# Exploring nanobody mutations against a Providencia helix-turn-helix domain

The target is a helix-turn-helix domain from Providencia: MNKNNVGNAVLGKFIKQKRIEHQITTKKMAELISISEKSYIKYEDGSLSIFIEHLMVISNTLNVDVKTLFDTYVNAQPCT

The starting nanobody, numbered sequentially along its chain: EVQLVESGGGLVQPGGSLTLSCAASGFLSGILMEAWYRQAPGKKRELVAGILSSGRIIYMDSVKGRFTISRDNAKNSVYLQMNSLRAEDTAVYYCATLRRVYDEQFFVWGQGTLVTVSS

In silico complex, binder last:
Amino acid sequence: MNKNNVGNAVLGKFIKQKRIEHQITTKKMAELISISEKSYIKYEDGSLSIFIEHLMVISNTLNVDVKTLFDTYVNAQPCT
Amino acid sequence: EVQLVESGGGLVQPGGSLTLSCAASGFLSGILMEAWYRQAPGKKRELVAGILSSGRIIYMDSVKGRFTISRDNAKNSVYLQMNSLRAEDTAVYYCATLRRVYDEQFFVWGQGTLVTVSS
């Protein structure tokens, strides 16, 4: 587990919840951002940090403000 | 090994202006976003404005048109120009950078600078 996994895990869980609400498969999400489904599942379980460009596509696809995604990540982290 | 130092906070009247500055030093590679966050008493920390490495700029809705984030790459500094300040803008403002070094991604935070907007 890398050192920022708490934020990754909380963000990934939030993204998973939103994906399920939109009835989108992990395969479809992976296709939209041009990565393997295996790598996309790692985004949702928090074991892989999400590239910013992929985060932008996820934000648009799931109709979630990118600020909300950043705030979800930040407020899950131990602060400074 | 990145260090961020904020300055420019203070007491200001409603409608007034302040410029916050954030100077970055140390090992500065891998920056994905440079941002200002704020935290008011009893509230969660929230993104005010950010500059992504792509050049894209993000503002929270309540500050659009009033706040401007900018960067001076020669000085490794980020600024927040705050105009038309309101009481609800009162908070500790934190400079932050989101970095990626190899497969690690993390925020580095400054100490915070207090902005108080009161009549």
């Amino acid at each position: 587990m890398n050192k920022n996994n708490v934020g990754n895990a909380v963000l990934g869980k939030f993204i998973k919840q939103k994906r399920i609400e939109h009835q989108i498969t992990t395969k479809k999400m992976a296709e939209l951002i041009s990565i393997s489904e295996k790598s996309y599942i790692k985004y949702e379980d928090g074991s892989l940090s999400i590239f910013i460009e992929h985060l932008m596509v996820i934000s648009n696809t799931l109709n979630v403000d990118v600020k909300t995604l950043f705030d979800t990540y930040v407020n899950a982290q131990p602060c400074t | 090994e990145v260090q961020l130092v904020e300055s420019g906070g203070g007491l200001v009247q409603p409608g007034g202006s302040l410029t916050l500055s954030c100077a970055a030093s140390g090992f500065l590679s891998g920056i994905l976003m440079e941002a200002w966050y704020r935290q008011a008493p009893g509230k969660k920390r929230e993104l005010v404005a950010g500059i992504l490495s792509s050049g894209r700029i993000i503002y929270m809705d309540s500050v659009k048109g009033r706040f401007t984030i900018s960067r001076d790459n020669a000085k490794n500094s980020v600024y927040l120009q705050m105009n038309s300040l309101r009481a609800e803008d009162t908070a500790v403002y934190y400079c932050a950078t989101l970095r990626r070094v190899y497969d690690e991604q993390f925020f580095v935070w400054g100490q915070g600078t207090l902005v108080t907007v009161s009549s």

Every structure and every verdict on binding here comes from computation, not measurement.

## Trial 1: Q105E

In the binder's CDR3 loop, Q105 rests against target S49 and makes backbone hydrogen bonds to N4 and Y73. What happens when it becomes glutamate?

Predicted affinity rises, making this the current lead. E105 trades those contacts for packing on target F51 and a hydrogen bond to the backbone of I52. Binder R100 gains a salt bridge to target E53, binder R45 meets target V74, and binder F107 replaces L47 against target F70. Target I52 begins a helix, where an exposed backbone NH probably suits a carboxylate well enough to offset the like charge of nearby E53.

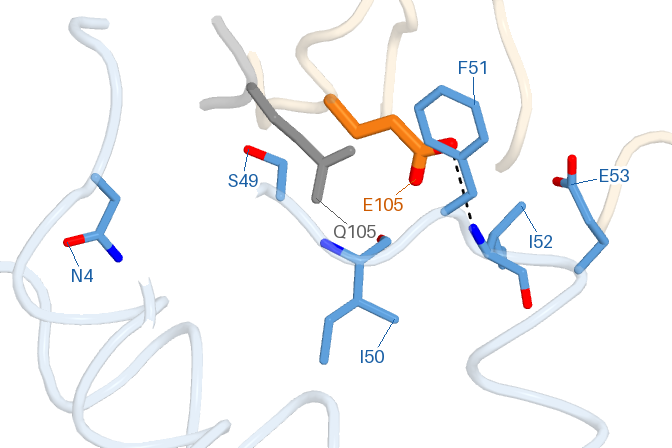
Q105E beside target N4, S49, F51, I52 and E53, with the old side chain gray, the new one orange and target residues blue. In every panel, a dashed line is a polar contact in that particular model; the discussion ignores those that don't recur across predictions.

## Trial 2: R56K and E104V

Binder R56, in CDR2, lies against target M56, while E104, in CDR3, forms a salt bridge with target K3. How do lysine and valine fare in their places?

The modelled interaction gets stronger, and both mutations join the current lead. K56 still touches target M56, V104 meets target M1, and E105 adds a backbone hydrogen bond to target S49. CDR3 may sit better despite losing the salt bridge, though neither mutation can be credited alone.

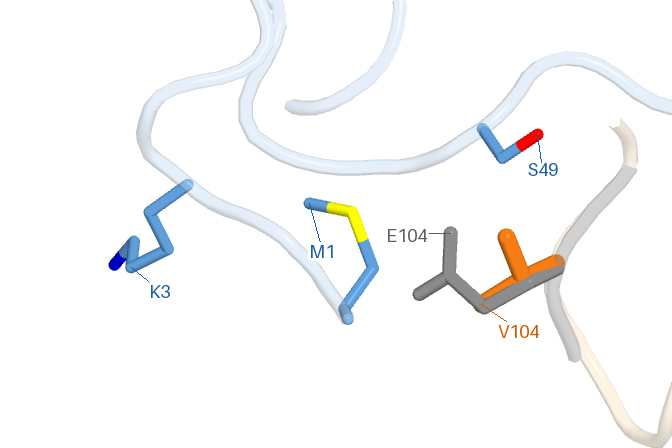
E104V with target M1, K3 and S49.

## Trial 3: L98Y and F107Q

In CDR3, L98 contacts target I52, and F107 nestles against target F70, Y73 and V74. What if they become tyrosine and glutamine?

Predicted affinity falls sharply, and no reliable binding arrangement emerges. Glutamine may cover the hydrophobic patch poorly, or tyrosine may crowd I52.

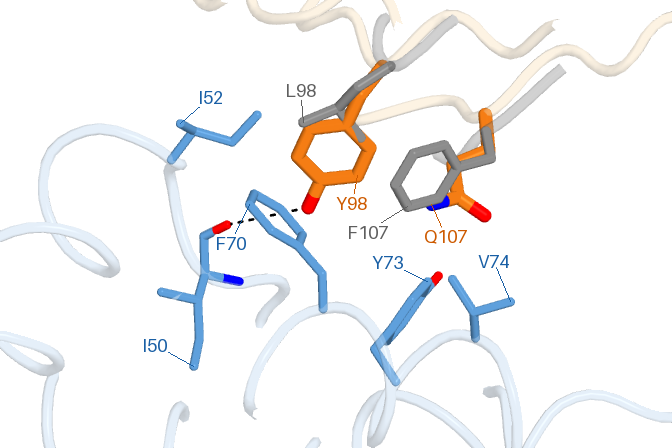
L98Y and F107Q with target I52, F70, Y73 and V74.

## Trial 4: E105L and F107W

Binder E105 hydrogen-bonds to target S49 and I52, while F107 covers the patch around target Y73. What do leucine and tryptophan do here?

The design ranks far lower and cannot be placed on the target with confidence. Leucine's side chain cannot hydrogen-bond, and tryptophan may be too bulky; either could be responsible.

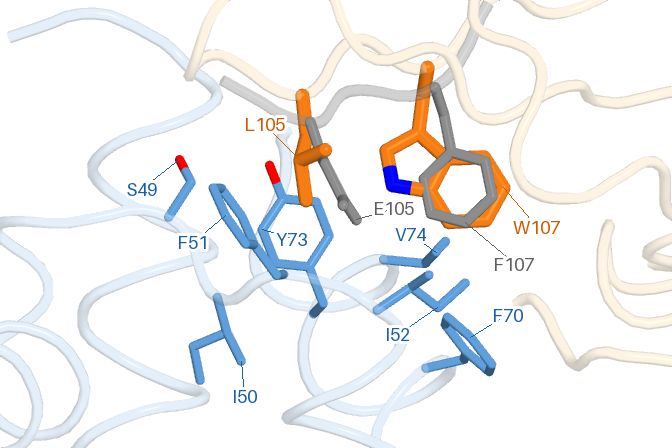
E105L and F107W with target S49, I52, F70, Y73 and V74.

## Trial 5: L52M and R100L

The binder's L52, in CDR2, touches target I52 and M56. Its R100 leans on target F51 and pairs with E53. How do methionine and leucine compare?

The modelled interaction becomes much weaker, with no dependable pose. Losing the salt bridge is a plausible cause, though methionine's part cannot be separated out.

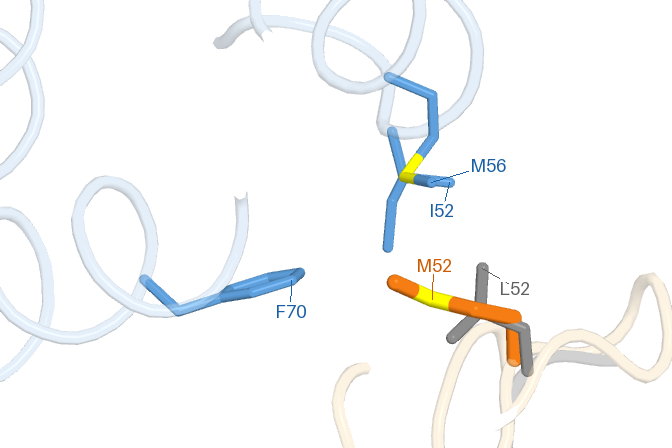
L52M with target I52, M56 and F70.

## Trial 6: E105Y

Besides hydrogen-bonding, binder E105 packs against target F51 and I52. What follows from putting tyrosine beside them?

A large decrease in predicted affinity follows, and the complex is left uncertain. The ring probably cannot reproduce glutamate's close approach to the target backbone.

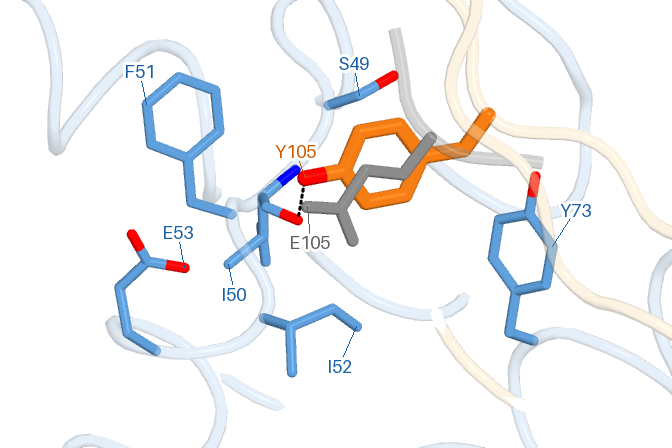
E105Y with target S49, F51, I52, E53 and Y73.

## Trial 7: K56M

Binder K56 lies against target M56. Does replacing the lysine with uncharged methionine matter?

Predicted affinity is essentially unchanged, so the current lead keeps lysine. Methionine touches the same target residue, suggesting that this contact relies on a long side chain more than on charge.

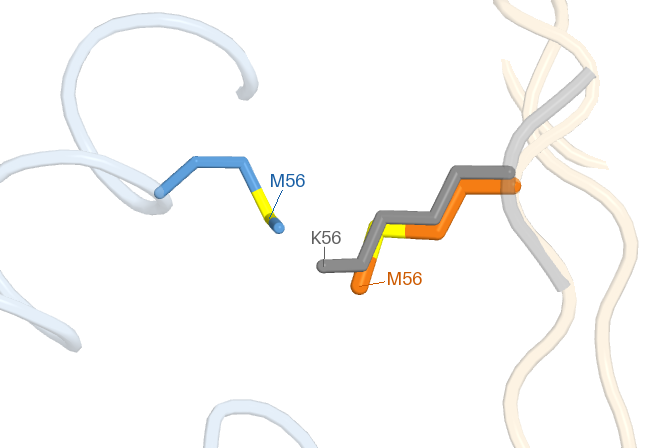
Binder mutation K56M beside target M56.

## Trial 8: F107M

Binder F107 presses its ring against target F70, Y73 and V74. What is the effect of methionine, another hydrophobic residue?

The modelled interaction weakens greatly, and the binder finds no convincing placement. Hydrophobicity alone seems insufficient; the patch probably favors a flat, rigid ring.

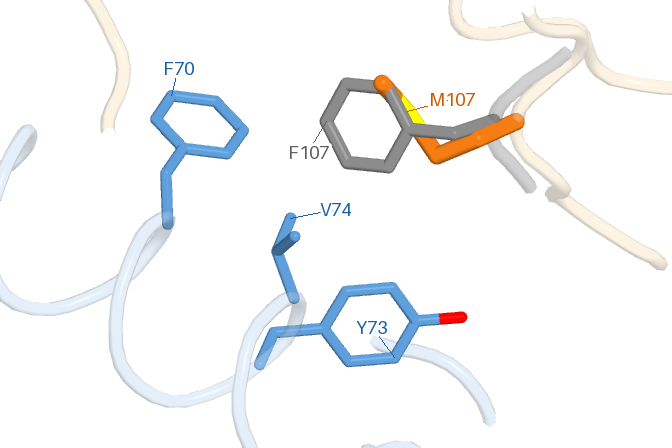
F107M with target F70, Y73 and V74.

## Trial 9: Y102R and D103G

In CDR3, Y102 grazes target F51, and D103 brushes target S49 and F51. What comes of arginine and glycine here?

This pair ranks lower. R102 makes no lasting contact, G103 only skims F51, and binder E105 loses its backbone hydrogen bond to S49. The original residues may help shape the loop.

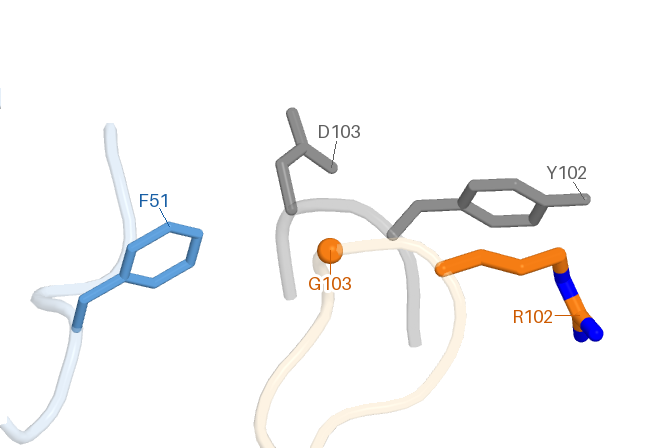
Y102R and D103G near target F51.

## Trial 10: F107Y

Tyrosine adds one hydroxyl to binder F107, the ring against target F70, Y73 and V74. Which way does the prediction move?

Predicted affinity drops steeply. Y107 keeps Y73 and V74 but loses F70, and binder E105 loses its backbone bond to target S49. The polar hydroxyl probably fits this hydrophobic site poorly and shifts the ring.

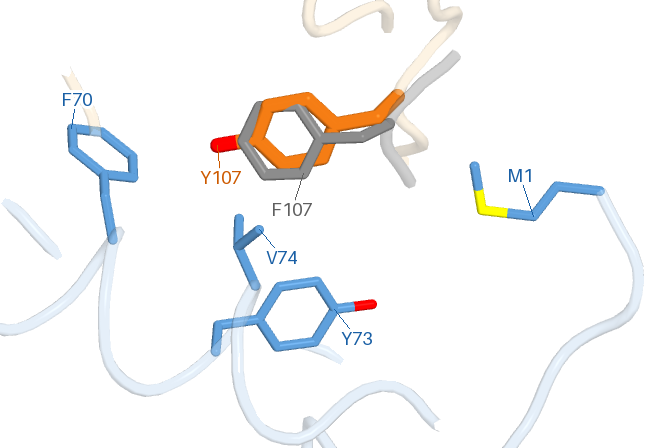
F107Y with target M1, F70, Y73 and V74.

## Trial 11: E105F

Binder E105 sits against target F51 while bonding to the I52 backbone. How does phenylalanine do there?

It ranks far below the current lead, without a trustworthy pose. Any aromatic packing apparently cannot replace the carboxylate's hydrogen bond.

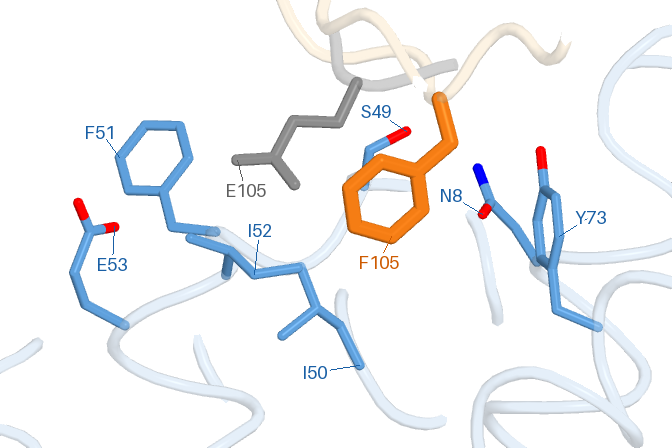
E105F with target S49, F51, I52, E53 and Y73.

## Trial 12: E105Q

Binder E105 bonds to the target's I52 backbone but lies near negatively charged E53. What does restoring neutral glutamine do?

The modelled interaction gets much weaker. Q105 returns to target S49 and a backbone bond with Y73, giving up I52. Binder R100 loses its salt bridge, and F107 loses target F70. Since glutamine and glutamate are similar in size, the charge likely anchors this arrangement.

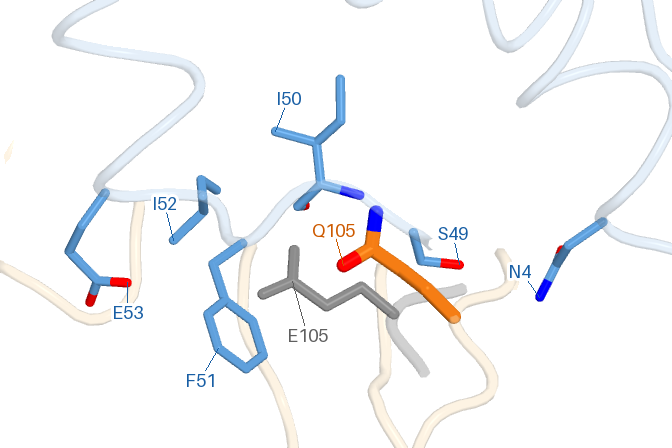
E105Q with target N4, S49, F51, I52 and E53.

## Trial 13: Y102I and E105V

Binder Y102 lightly contacts target F51, while E105 engages target S49, F51 and I52. What if isoleucine and valine take over?

Predicted affinity decreases greatly, and the binding geometry is unresolved. Losing glutamate could suffice, judging by the single mutations at 105, although isoleucine may contribute.

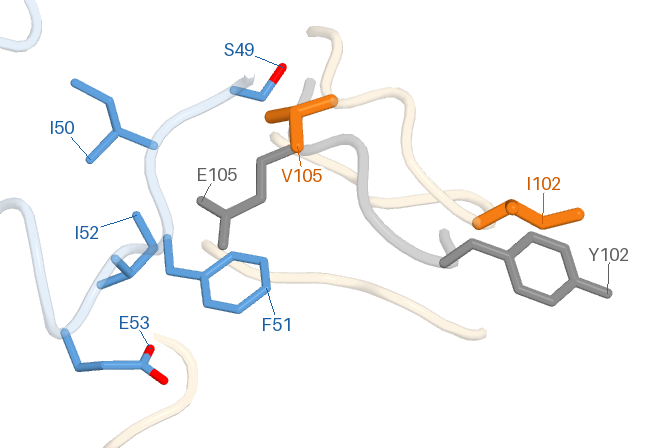
Y102I and E105V with target S49, F51, I52 and E53.

## Trial 14: Y102L and D103W

Binder Y102 and D103 sit at the fringe of target F51, with D103 also near S49. How does the design respond to leucine and a large tryptophan?

The modelled interaction weakens. Both new residues make the same glancing contacts, while binder E105 loses its backbone bond to S49. The pair may disturb the loop without adding useful packing.

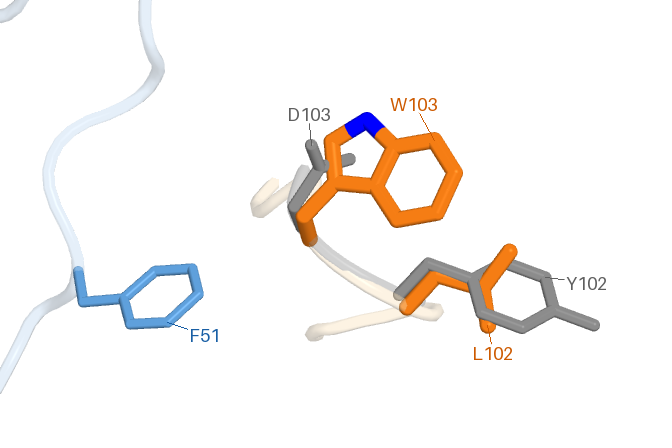
Y102L and D103W near target F51.

## Trial 15: Y102F and V104I

Binder Y102 just reaches target F51, and V104 rests on target M1. What do two conservative mutations, to phenylalanine and isoleucine, bring?

Predicted affinity falls. Both contacts persist, but the backbone bond between binder E105 and target S49 disappears again, hinting that this loop is sensitive even to small changes.

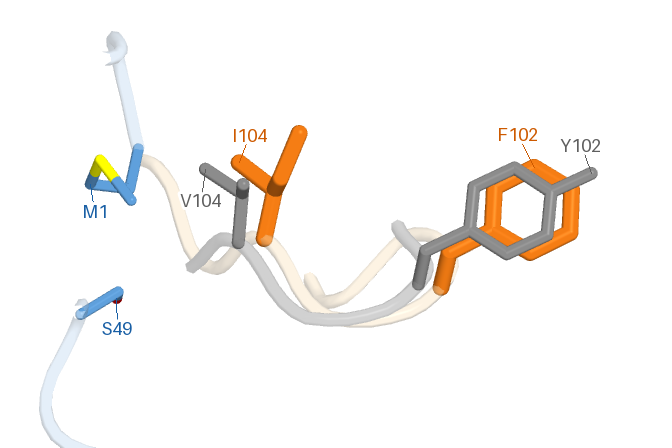
Y102F and V104I with target M1 and S49.

## Trial 16: E105T

Binder E105 reaches the backbone of target I52. What happens with threonine, which can also hydrogen-bond?

The design ranks much lower, and its position on the target is uncertain. Threonine is uncharged and probably too short to make the same bond.

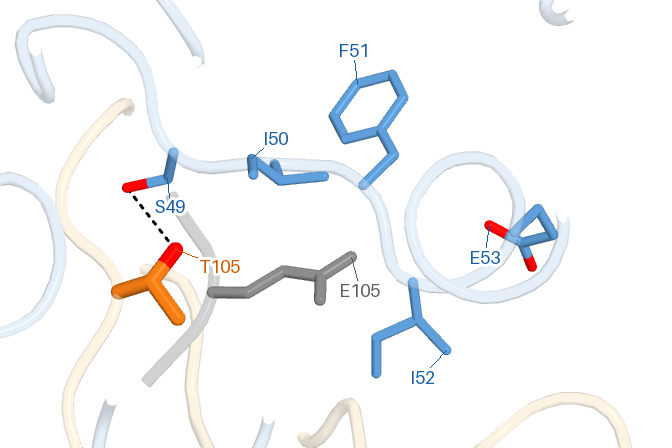
E105T with target S49, F51, I52 and E53.

## Trial 17: M33W

In CDR1, binder M33 touches target F70. How does tryptophan suit that aromatic neighbor?

Predicted affinity falls a long way, leaving no well-defined complex. The bulky double ring may not fit where flexible methionine does.

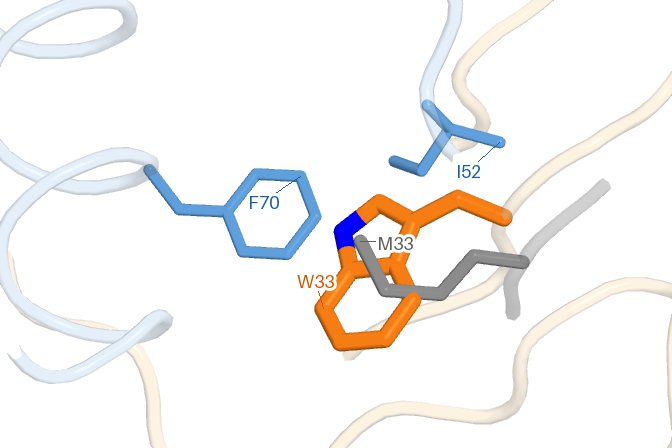
M33W with target I52 and F70.

## Trial 18: E34K and R99K

Neither binder E34, in CDR1, nor R99, in CDR3, keeps steady contact with the target. Does lysine at both positions change anything?

Predicted affinity increases, and both mutations enter the current lead. Neither lysine holds a contact with the target, so the contacts do not explain the gain, and the two effects cannot be separated.

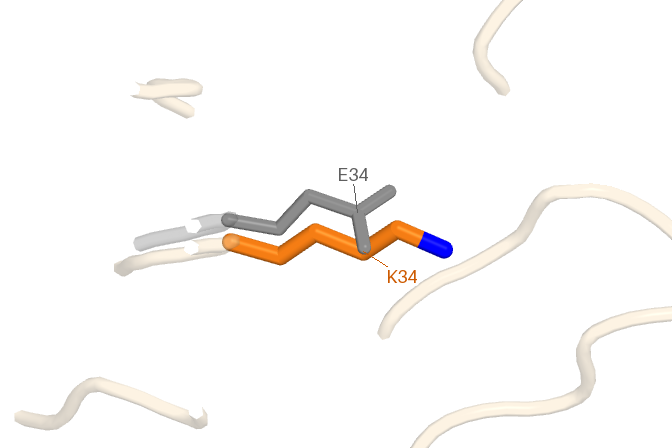
E34K, with no target residue close enough to be drawn.

## The final design and what the predictions favor

The best design carries Q105E, R56K, E104V, E34K and R99K. It ranks far higher than the start, and its interface is predicted with confidence.

Its sequence: EVQLVESGGGLVQPGGSLTLSCAASGFLSGILMKAWYRQAPGKKRELVAGILSSGKIIYMDSVKGRFTISRDNAKNSVYLQMNSLRAEDTAVYYCATLKRVYDVEFFVWGQGTLVTVSS

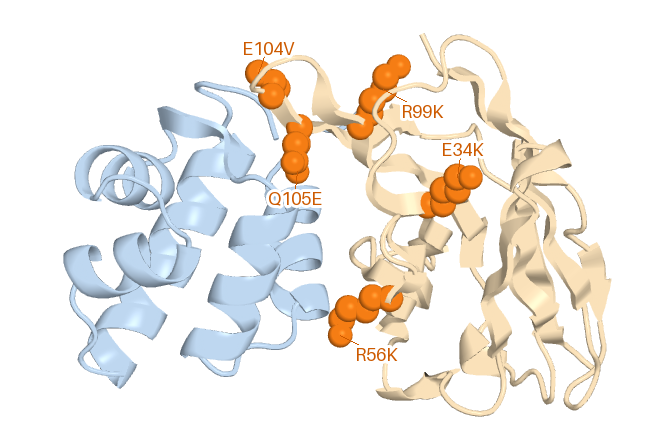
The final complex, with the target pale blue, the binder pale orange and side chains that differ from the start as orange spheres.

The predictions favor two CDR3 anchors. Binder position 105 needs glutamate to meet the target backbone at I52, and position 107 needs phenylalanine to cover target F70, Y73 and V74. Even their close relatives, glutamine and tyrosine, sharply reduce predicted affinity.

Around them, the favored design pairs binder R100 with target E53, gathers binder leucines 32, 52 and 98 around target I52, and sets binder M33 on target F70. Lysine or methionine serves at binder position 56. The framework adds a salt bridge from E46 to target K67 and packs Y37 and W109 on target V74, though no trial tests these.

The predictions argue against replacing either anchor, putting tryptophan at binder position 33, or altering binder residues 102 to 104 in ways that cost the backbone hydrogen bond to target S49.